# Fitting a helical minibinder to a pyridoxamine 5'-phosphate oxidase-like protein

The site poses a mixed chemical problem: nonpolar side chains on strands and helices lie among arginines, glutamines and hydroxyl groups, so a binder must cover the greasy parts without leaving polar groups buried and unpaired. The target is a pyridoxamine 5'-phosphate oxidase putative domain-containing protein from Hyphomicrobiales, and the binder has 83 residues. Every structure and binding outcome here is computed, with nothing measured.

Target: MADALFFGGVLDRNLADFIESPVMQIVGTSGPSRQPEVARAAGAWSENSNSLHLVVSAWQWPQTITNLRDNGRIAVTFARPSDYVSYQIKGVATLRAASGAERERSSRYVAAMISVLMKLGVMPEMASPWFTNKDPVLVAVEVASVFVQTPGARAGTRL

Starting binder: MRKYFKGSGNLSEEEFDRALDALLGLNPDLDDEQKERVKESIYSNDTLYFFAFAVITTAAGIEDRSAIPEFLSKFLKLGIPRR

In silico complex, binder last:
Amino acid sequence: MADALFFGGVLDRNLADFIESPVMQIVGTSGPSRQPEVARAAGAWSENSNSLHLVVSAWQWPQTITNLRDNGRIAVTFARPSDYVSYQIKGVATLRAASGAERERSSRYVAAMISVLMKLGVMPEMASPWFTNKDPVLVAVEVASVFVQTPGARAGTRL
Amino acid sequence: MRKYFKGSGNLSEEEFDRALDALLGLNPDLDDEQKERVKESIYSNDTLYFFAFAVITTAAGIEDRSAIPEFLSKFLKLGIPRR
């Protein structure tokens, strides 16, 4: 019934396209005493204008997964290494096991991201430990806010 | 292109350097020479600098910006082998 104009979300088409491209995906969480943890996601896409899905390896980032199960608070920075365009998305996460198709989508992201970084002068042996999808968890984020993080005068601006 | 993100309004160069030292200090397998080689790599490669910048600003997005050096020194893990 209601179409694309129902209650405009924060993830418009341009931002969704950016999120789904091979960009760096950096995940921030915090623990019970507000101890921060930083991890990397291995694939991300917009489900709708208010919903973001990420794949995060529980094998590589067990404390990040623990934090998300405890309180769901999450910040994700999407950063394009070729031109430094960056956004930070904050919200509340819920978790489930990633499907086989979601794991395959994650694997395509990892391959694309390593290829992008190699063309930018980052050797695969340095970059490959940054991206793993072993024991993949699907992190479903209800988006609360989006911030510009591109270096420069607009950095930190809420959209 | 490489010069445009140093000293951005997000984080001063001094704040970035302190945050980077804190990140490297979390890795007990790095001695001082290894930490310096990692810093040299980051400062000599705009993509690596940008990645470190993105990591630092993500940590700041979860916590108060004024506590960046303290909480990075306590909570971030950065496994960068350099031997």

The binder initially lays helix 4 across the target's strands, with Leu48 near target Trp130 and Ile62 against target Gly28 and Thr29. Substitutions are always in the binder, and the contact partners named are always the target's. Each design is compared with the working design, the best so far.

## 1. T47I/V55Y/T58Q/F75Y

Binder Thr47 touches Val122, Val55 touches Ile26, and Phe75 rests on Pro36. Thr58 lies against Ile26 and Val27 and hydrogen-bonds to Thr77. The design scores below the start and cannot be placed reliably. Larger side chains at 55 and 58 may hold helix 4 off the strands.

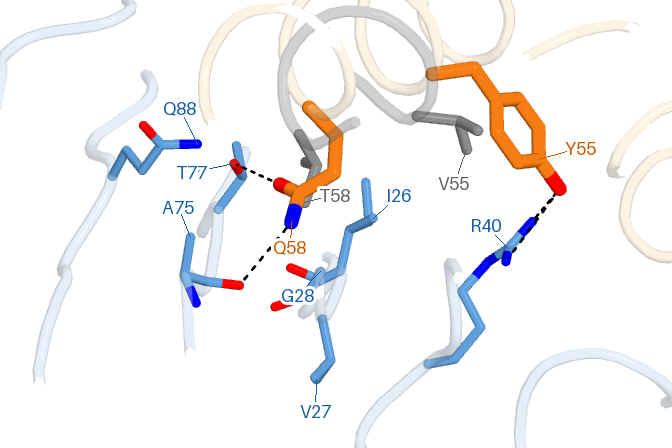
T58Q and V55Y near target Ile26, Val27 and Thr77, with old side chains gray, new ones orange and target residues blue. Only one of the repeated predictions is pictured each time, with dashes for its possible hydrogen bonds; the discussion ignores those that don't recur across predictions.

## 2. V55S/E63M/F71Y

Binder Val55 sits on Ile26, Glu63 forms a salt bridge with Arg34 and touches Pro36, and Phe71 also meets Pro36. The combination is predicted to boost binding greatly and becomes the working design.

The binder shifts. Ser55 only grazes Ile26 and Val38, Met63 keeps the Pro36 contact without the salt bridge, and Tyr71 has no lasting partner. Helix 2 joins in, placing Leu23 on Val38 and Leu26 on Pro36. A smaller residue at 55 may permit this seating, though no substitution is tested alone.

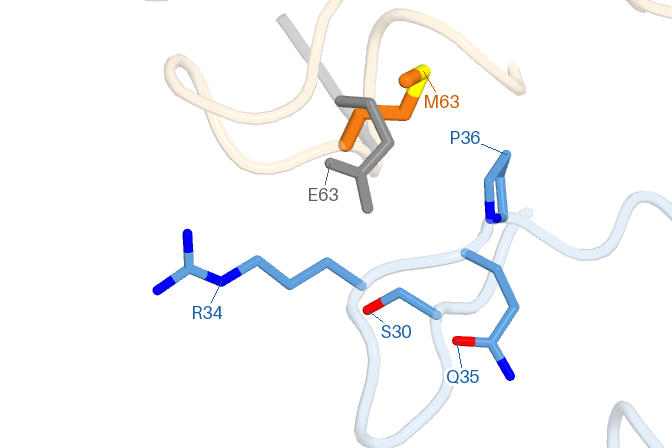
E63M beside target Arg34 and Pro36.

## 3. S8L/D29L/T57R

Binder Ser8 and Asp29 make no persistent contact, while the backbone of Thr57 hydrogen-bonds to Gln88. Predicted binding is weaker. Neither leucine finds the target. Arg57 bonds to Gln149 instead, and binder Leu48 and Phe51 lose Trp130 while Phe50 loses Pro81. The new polar contact apparently cannot repay the lost nonpolar packing.

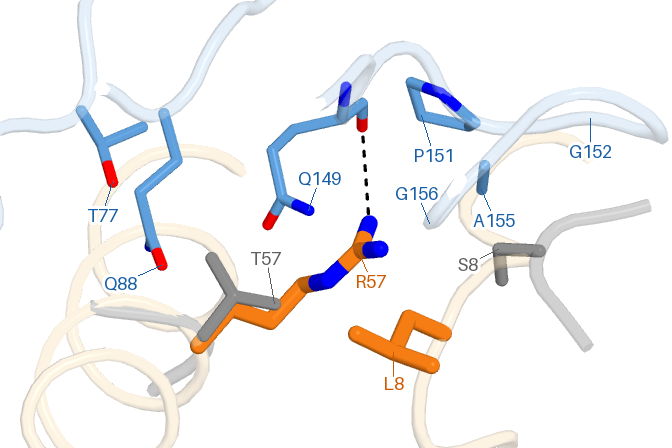
T57R and S8L with target Gln88, Gln149 and Pro151.

## 4. N10D/L23V/F51I/A59M

Binder Asn10 is free of the target, Leu23 touches Val38, Phe51 meets Met24, Leu117 and Trp130, and Ala59 brushes Pro36 and Val38. This design scores above the working design and replaces it.

Ile51 retains Met24 and Trp130, and Met59 settles on Pro36. Asp10 stays free, and Val23 recedes from Val38 as binder Leu26 takes it up. Binder Tyr4 gains Tyr84 while Met1 loses it. Better nonpolar fit at 51 and 59 is a plausible explanation, but the credit belongs to the set.

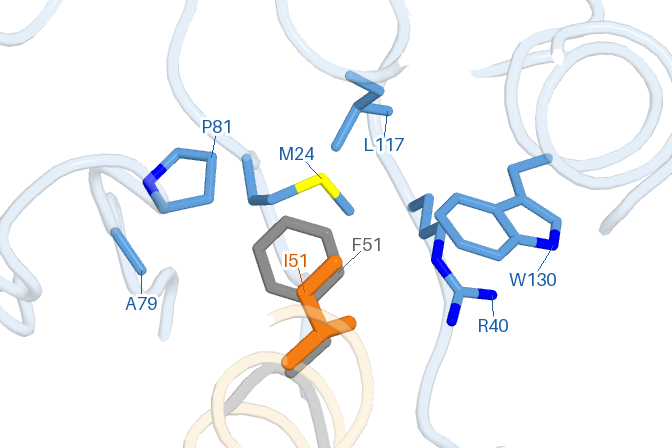
F51I among target Met24, Leu117 and Trp130.

## 5. Y4F/F5N/S8T/K77F

Binder Tyr4 and Phe5 both lean on Tyr84, while Ser8 and Lys77 skim the loop around Gly152. The substitutions are predicted to diminish binding sharply. Phe4 keeps Tyr84 and adds Pro151, and Thr8 meets Gly152, but Asn5 disengages. Phe77 reaches Trp61 and Trp130 in a shifted pose where binder Leu26 loses Pro36 and Val38, and Leu48 loses Trp130. The new aromatic contacts seem to compete with the established seating.

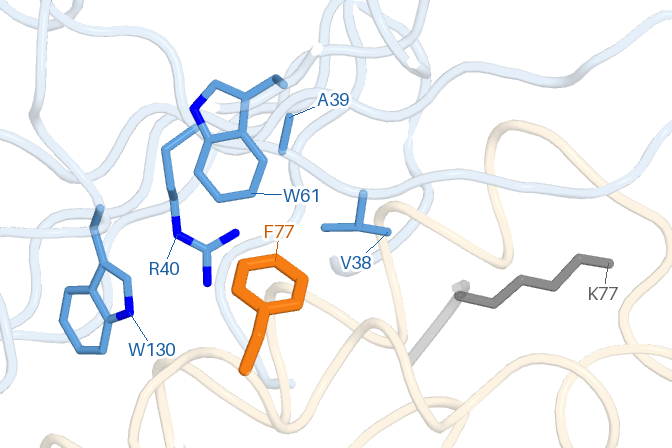
K77F near target Trp61 and Trp130, with the old binder laid onto the new pose.

## 6. A52F/T57R/I62V

Binder Ala52 has no partner, Thr57 bonds to Gln88, and Ile62 spans Gly28, Thr29, Arg73, Ile74 and Ala75. The result scores far below the working design. Phe52 finds nothing, Arg57 bonds to the Gln149 backbone, and Val62 merely brushes Pro36. Binder Tyr4 and Leu26 also let go. Losing the broad isoleucine contact probably removes an anchor.

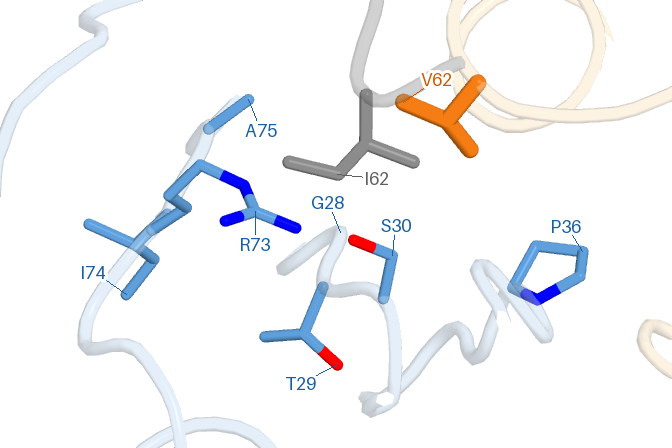
I62V with target Gly28, Thr29, Pro36 and Arg73 to Ala75.

## 7. Y4W/T47W/F50W/D64W

Binder Tyr4 touches Tyr84, Thr47 touches Val122, and Phe50 nestles among Ala79, Arg80, Pro81 and Tyr84. Asp64 pairs with Arg34. This design is predicted to bind much more weakly, and no dependable pose emerges. The indoles may be too bulky here, and Trp64 cannot form a salt bridge.

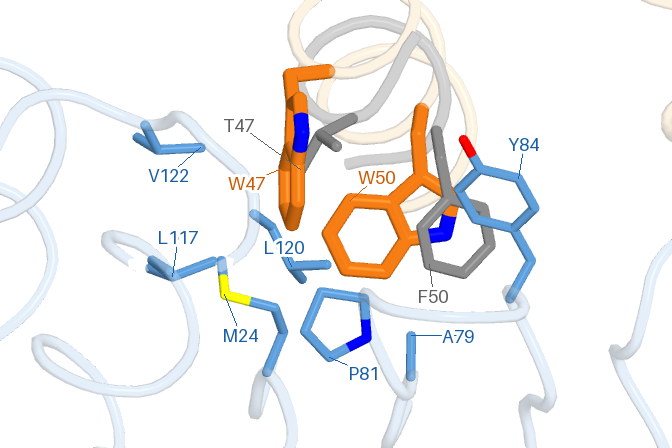
F50W and T47W near target Pro81, Tyr84 and Val122.

## 8. D10E/A54L/I62V/I80P

Binder Asp10 is unengaged, Ala54 lightly touches Ile26, Thr77 and Ala79, Ile62 covers the strands around Gly28 and Ala75, and Ile80 meets Pro151. The design scores below the working design. Glu10 stays free and Leu54 gains packing on Met24, Ile26 and Ala79, but binder Phe50 loses Arg80 and Pro80 leaves Pro151. Val62 touches Gly28, Thr29 and Pro36, again seemingly too short for the neighboring strand.

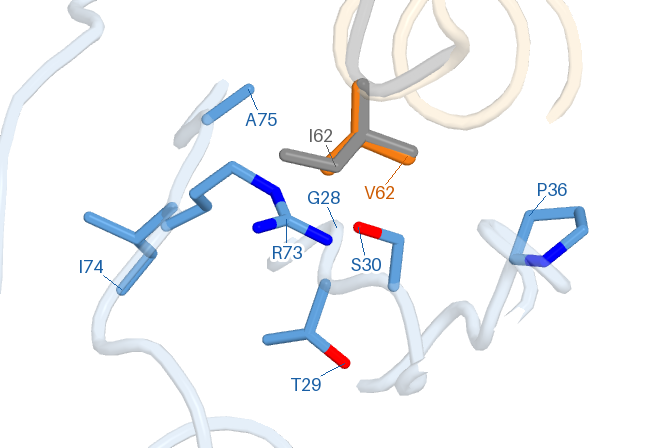
I62V near target Gly28, Thr29, Pro36 and Ala75.

## 9. Y4Q/E36K/A54L/M63V

Binder Tyr4 rests on Tyr84, Glu36 has no partner, Ala54 sits lightly over Ile26, Thr77 and Ala79, and Met63 grazes Pro36. Predicted binding falls steeply. Gln4 and Lys36 make no lasting contact, while Val63 meets Pro36. Leu54 presses on Ile26 and Ala79, and binder Phe50 again loses Arg80, suggesting that bulk at 54 disturbs the ring one turn away. Losing the tyrosine may add to the cost.

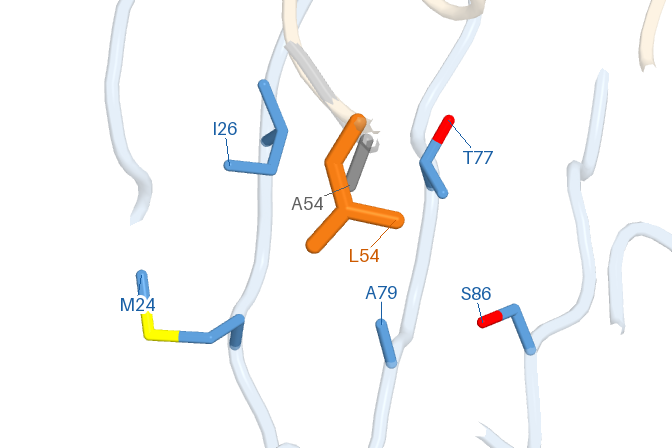
A54L over target Ile26, Thr77 and Ala79.

## 10. R2A/F5Y/L26M/F50D

Binder Arg2 is free, Phe5 touches Tyr84, Leu26 covers Pro36 and Val38, and Phe50 occupies its niche by Pro81. The design scores far lower, without a trustworthy pose. Asp50 is the likeliest cause, since it puts a small, charged group where a ring packed.

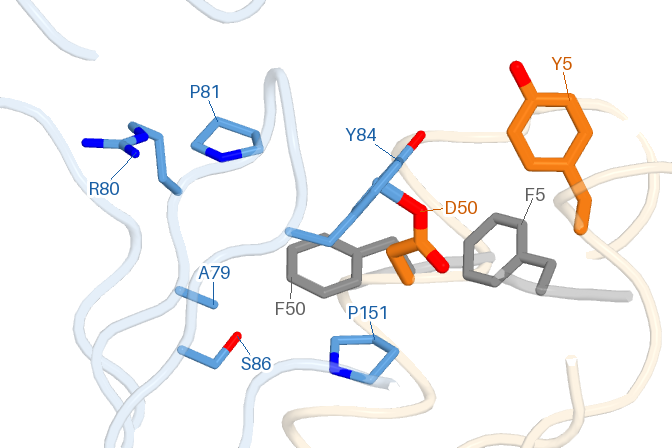
F50D and F5Y near target Ala79, Pro81 and Tyr84.

## 11. R2G/S41K/D46N/M59L

Binder Arg2 and Ser41 lack partners, Asp46 brushes Tyr84, and Met59 lies on Pro36. Predicted binding is essentially unchanged, so the working design stays. Leu59 preserves the Pro36 contact, suggesting that either nonpolar side chain serves. Gly2 grazes Tyr84, Asn46 hydrogen-bonds to it and Lys41 touches Met126, all without net benefit.

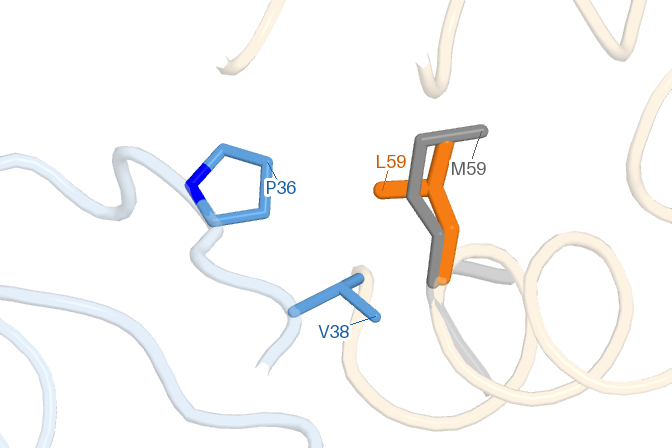
M59L beside target Pro36 and Val38.

## 12. F50L/A54L/G79F

Binder Phe50 contacts Ala79 through Pro81 and Tyr84, Ala54 just reaches Ile26, Thr77 and Ala79, and Gly79 skims Gly152 and Ala155. These changes are predicted to diminish binding greatly, and the pose is uncertain. Leucine may be a poor replacement for the flat ring at 50, although added bulk at 54 or 79 could also be responsible.

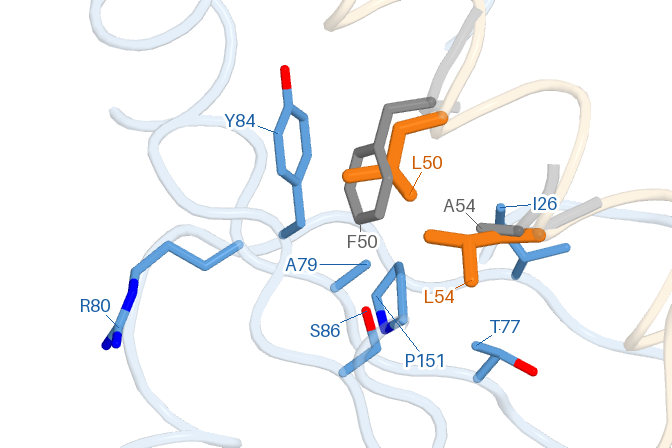
F50L and A54L near target Ile26, Ala79 and Tyr84.

## 13. L48F/F53L/D64E/K77Q

Binder Leu48 meets Val122, Met126 and Trp130, Phe53 rests on Pro151, Asp64 pairs with Arg34, and Lys77 brushes the Gly152 loop. The design scores well below the working design. Phe48 keeps the same partners, but Leu53 hardly reaches Pro151, and Glu64 and Gln77 disengage. Conserving the charge at 64 does not conserve the salt bridge, perhaps because its geometry suits the shorter side chain.

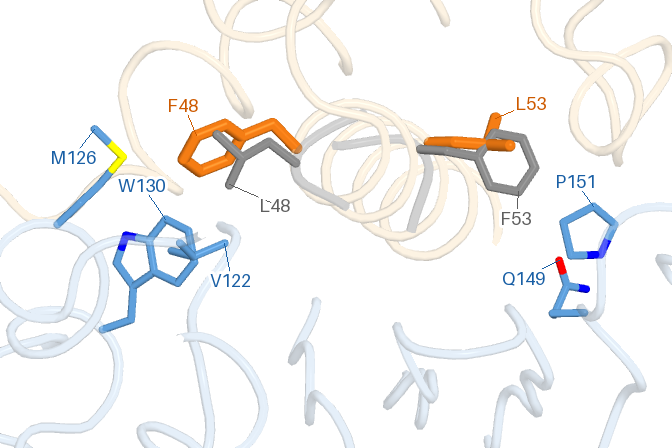
L48F and F53L with target Val122, Met126, Trp130 and Pro151.

## 14. L26K/F50M/A54E/M63S

Binder Leu26 covers Pro36 and Val38, Phe50 sits between Ala79 and Tyr84, Ala54 lies close to Thr77, and Met63 grazes Pro36. Binding is predicted to be much weaker. The pose moves, Lys26 disengages, Met50 keeps only Pro81 and Tyr84, and binder Leu48 loses Trp130. Ser63 touches Pro36, and Glu54 meets Thr77 and hydrogen-bonds to Ser86. That bond probably cannot offset the lost packing and the cost of desolvating a carboxylate.

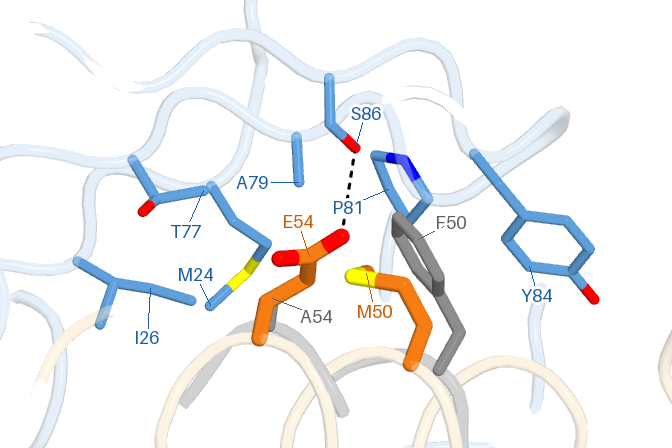
F50M and A54E near target Thr77, Pro81, Tyr84 and Ser86.

## 15. L20V/F53A/M59L/L76V

Binder Leu20 is unengaged, Phe53 touches Pro151, Met59 touches Pro36, and the Leu76 backbone bonds to Gln149 and Gly156. The design scores far below the working design. In a shifted pose, Val20 remains free, Ala53 and Val76 lose their partners, and Leu59 covers Pro36 and Val38. Since M59L was tolerated in design 11, suspicion falls on the other changes, especially the two that release the target's Gln149 to Gly156 loop.

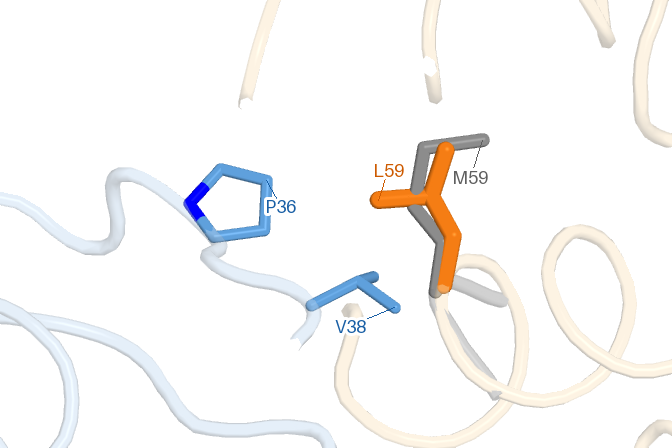
M59L with target Pro36 and Val38.

## 16. I51F/S55V/M59A/M63E

These substitutions restore starting residues. Binder Ile51 contacts Met24 and Trp130, Ser55 brushes Ile26 and Val38, Met59 lies on Pro36, and Met63 grazes it. The reversion is predicted to bind far more weakly.

Phe51 keeps both partners, Val55 presses on Ile26 and Val38, and Glu63 touches Arg34 and Pro36 without a salt bridge. Ala59 scarcely reaches the target, and binder Leu26 loses Val38. The earlier gains therefore seem to depend on these positions as a group, since the retained N10D/L23V/F71Y do not sustain them.

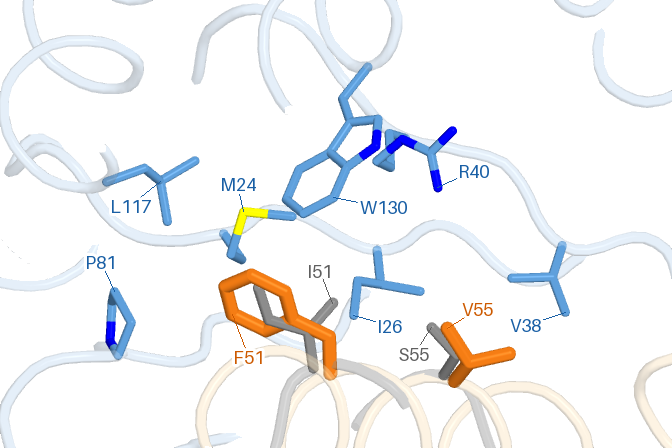
I51F and S55V near target Met24, Ile26, Val38 and Trp130.

## What the target asks of a binder

The best design is design 4, carrying N10D/L23V/F51I/V55S/A59M/E63M/F71Y. It scores far above the start, with a confidently predicted interface.

Final binder: MRKYFKGSGDLSEEEFDRALDAVLGLNPDLDDEQKERVKESIYSNDTLYFIAFASITTMAGIMDRSAIPEYLSKFLKLGIPRR

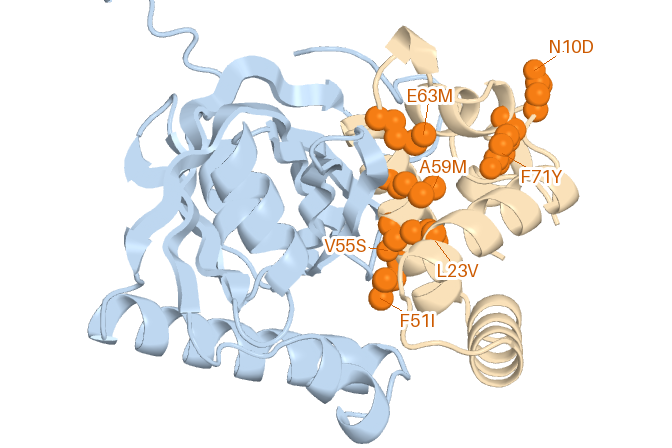
The final complex, with the target pale blue, the binder pale orange and side chains that differ from the start as orange spheres.

The predictions favor a closely seated helix 4, though every inference comes from grouped substitutions. Its main nonpolar anchors are Leu48 and Ile51 against target Trp130, Phe50 against target Ala79 to Tyr84, Phe53 on target Pro151, and Ile62 across the strands. Small residues suit 54 and 55, and methionine or leucine suits 59. Binder Thr58 supplies a hydroxyl for target Thr77, while the backbones of Thr57 and Gly61 bond to target Gln88 and Lys90.

Around that helix, the models favor binder Leu26 over target Pro36 and Val38, aromatics at 4 and 5 beside target Tyr84, Asp64 paired with target Arg34, and the Leu76 backbone against target Gln149 and Gly156. They argue against replacing Phe50, enlarging 54 or 55, shortening 53 or 62, placing arginine at 57, and trading established packing for a new hydrogen bond.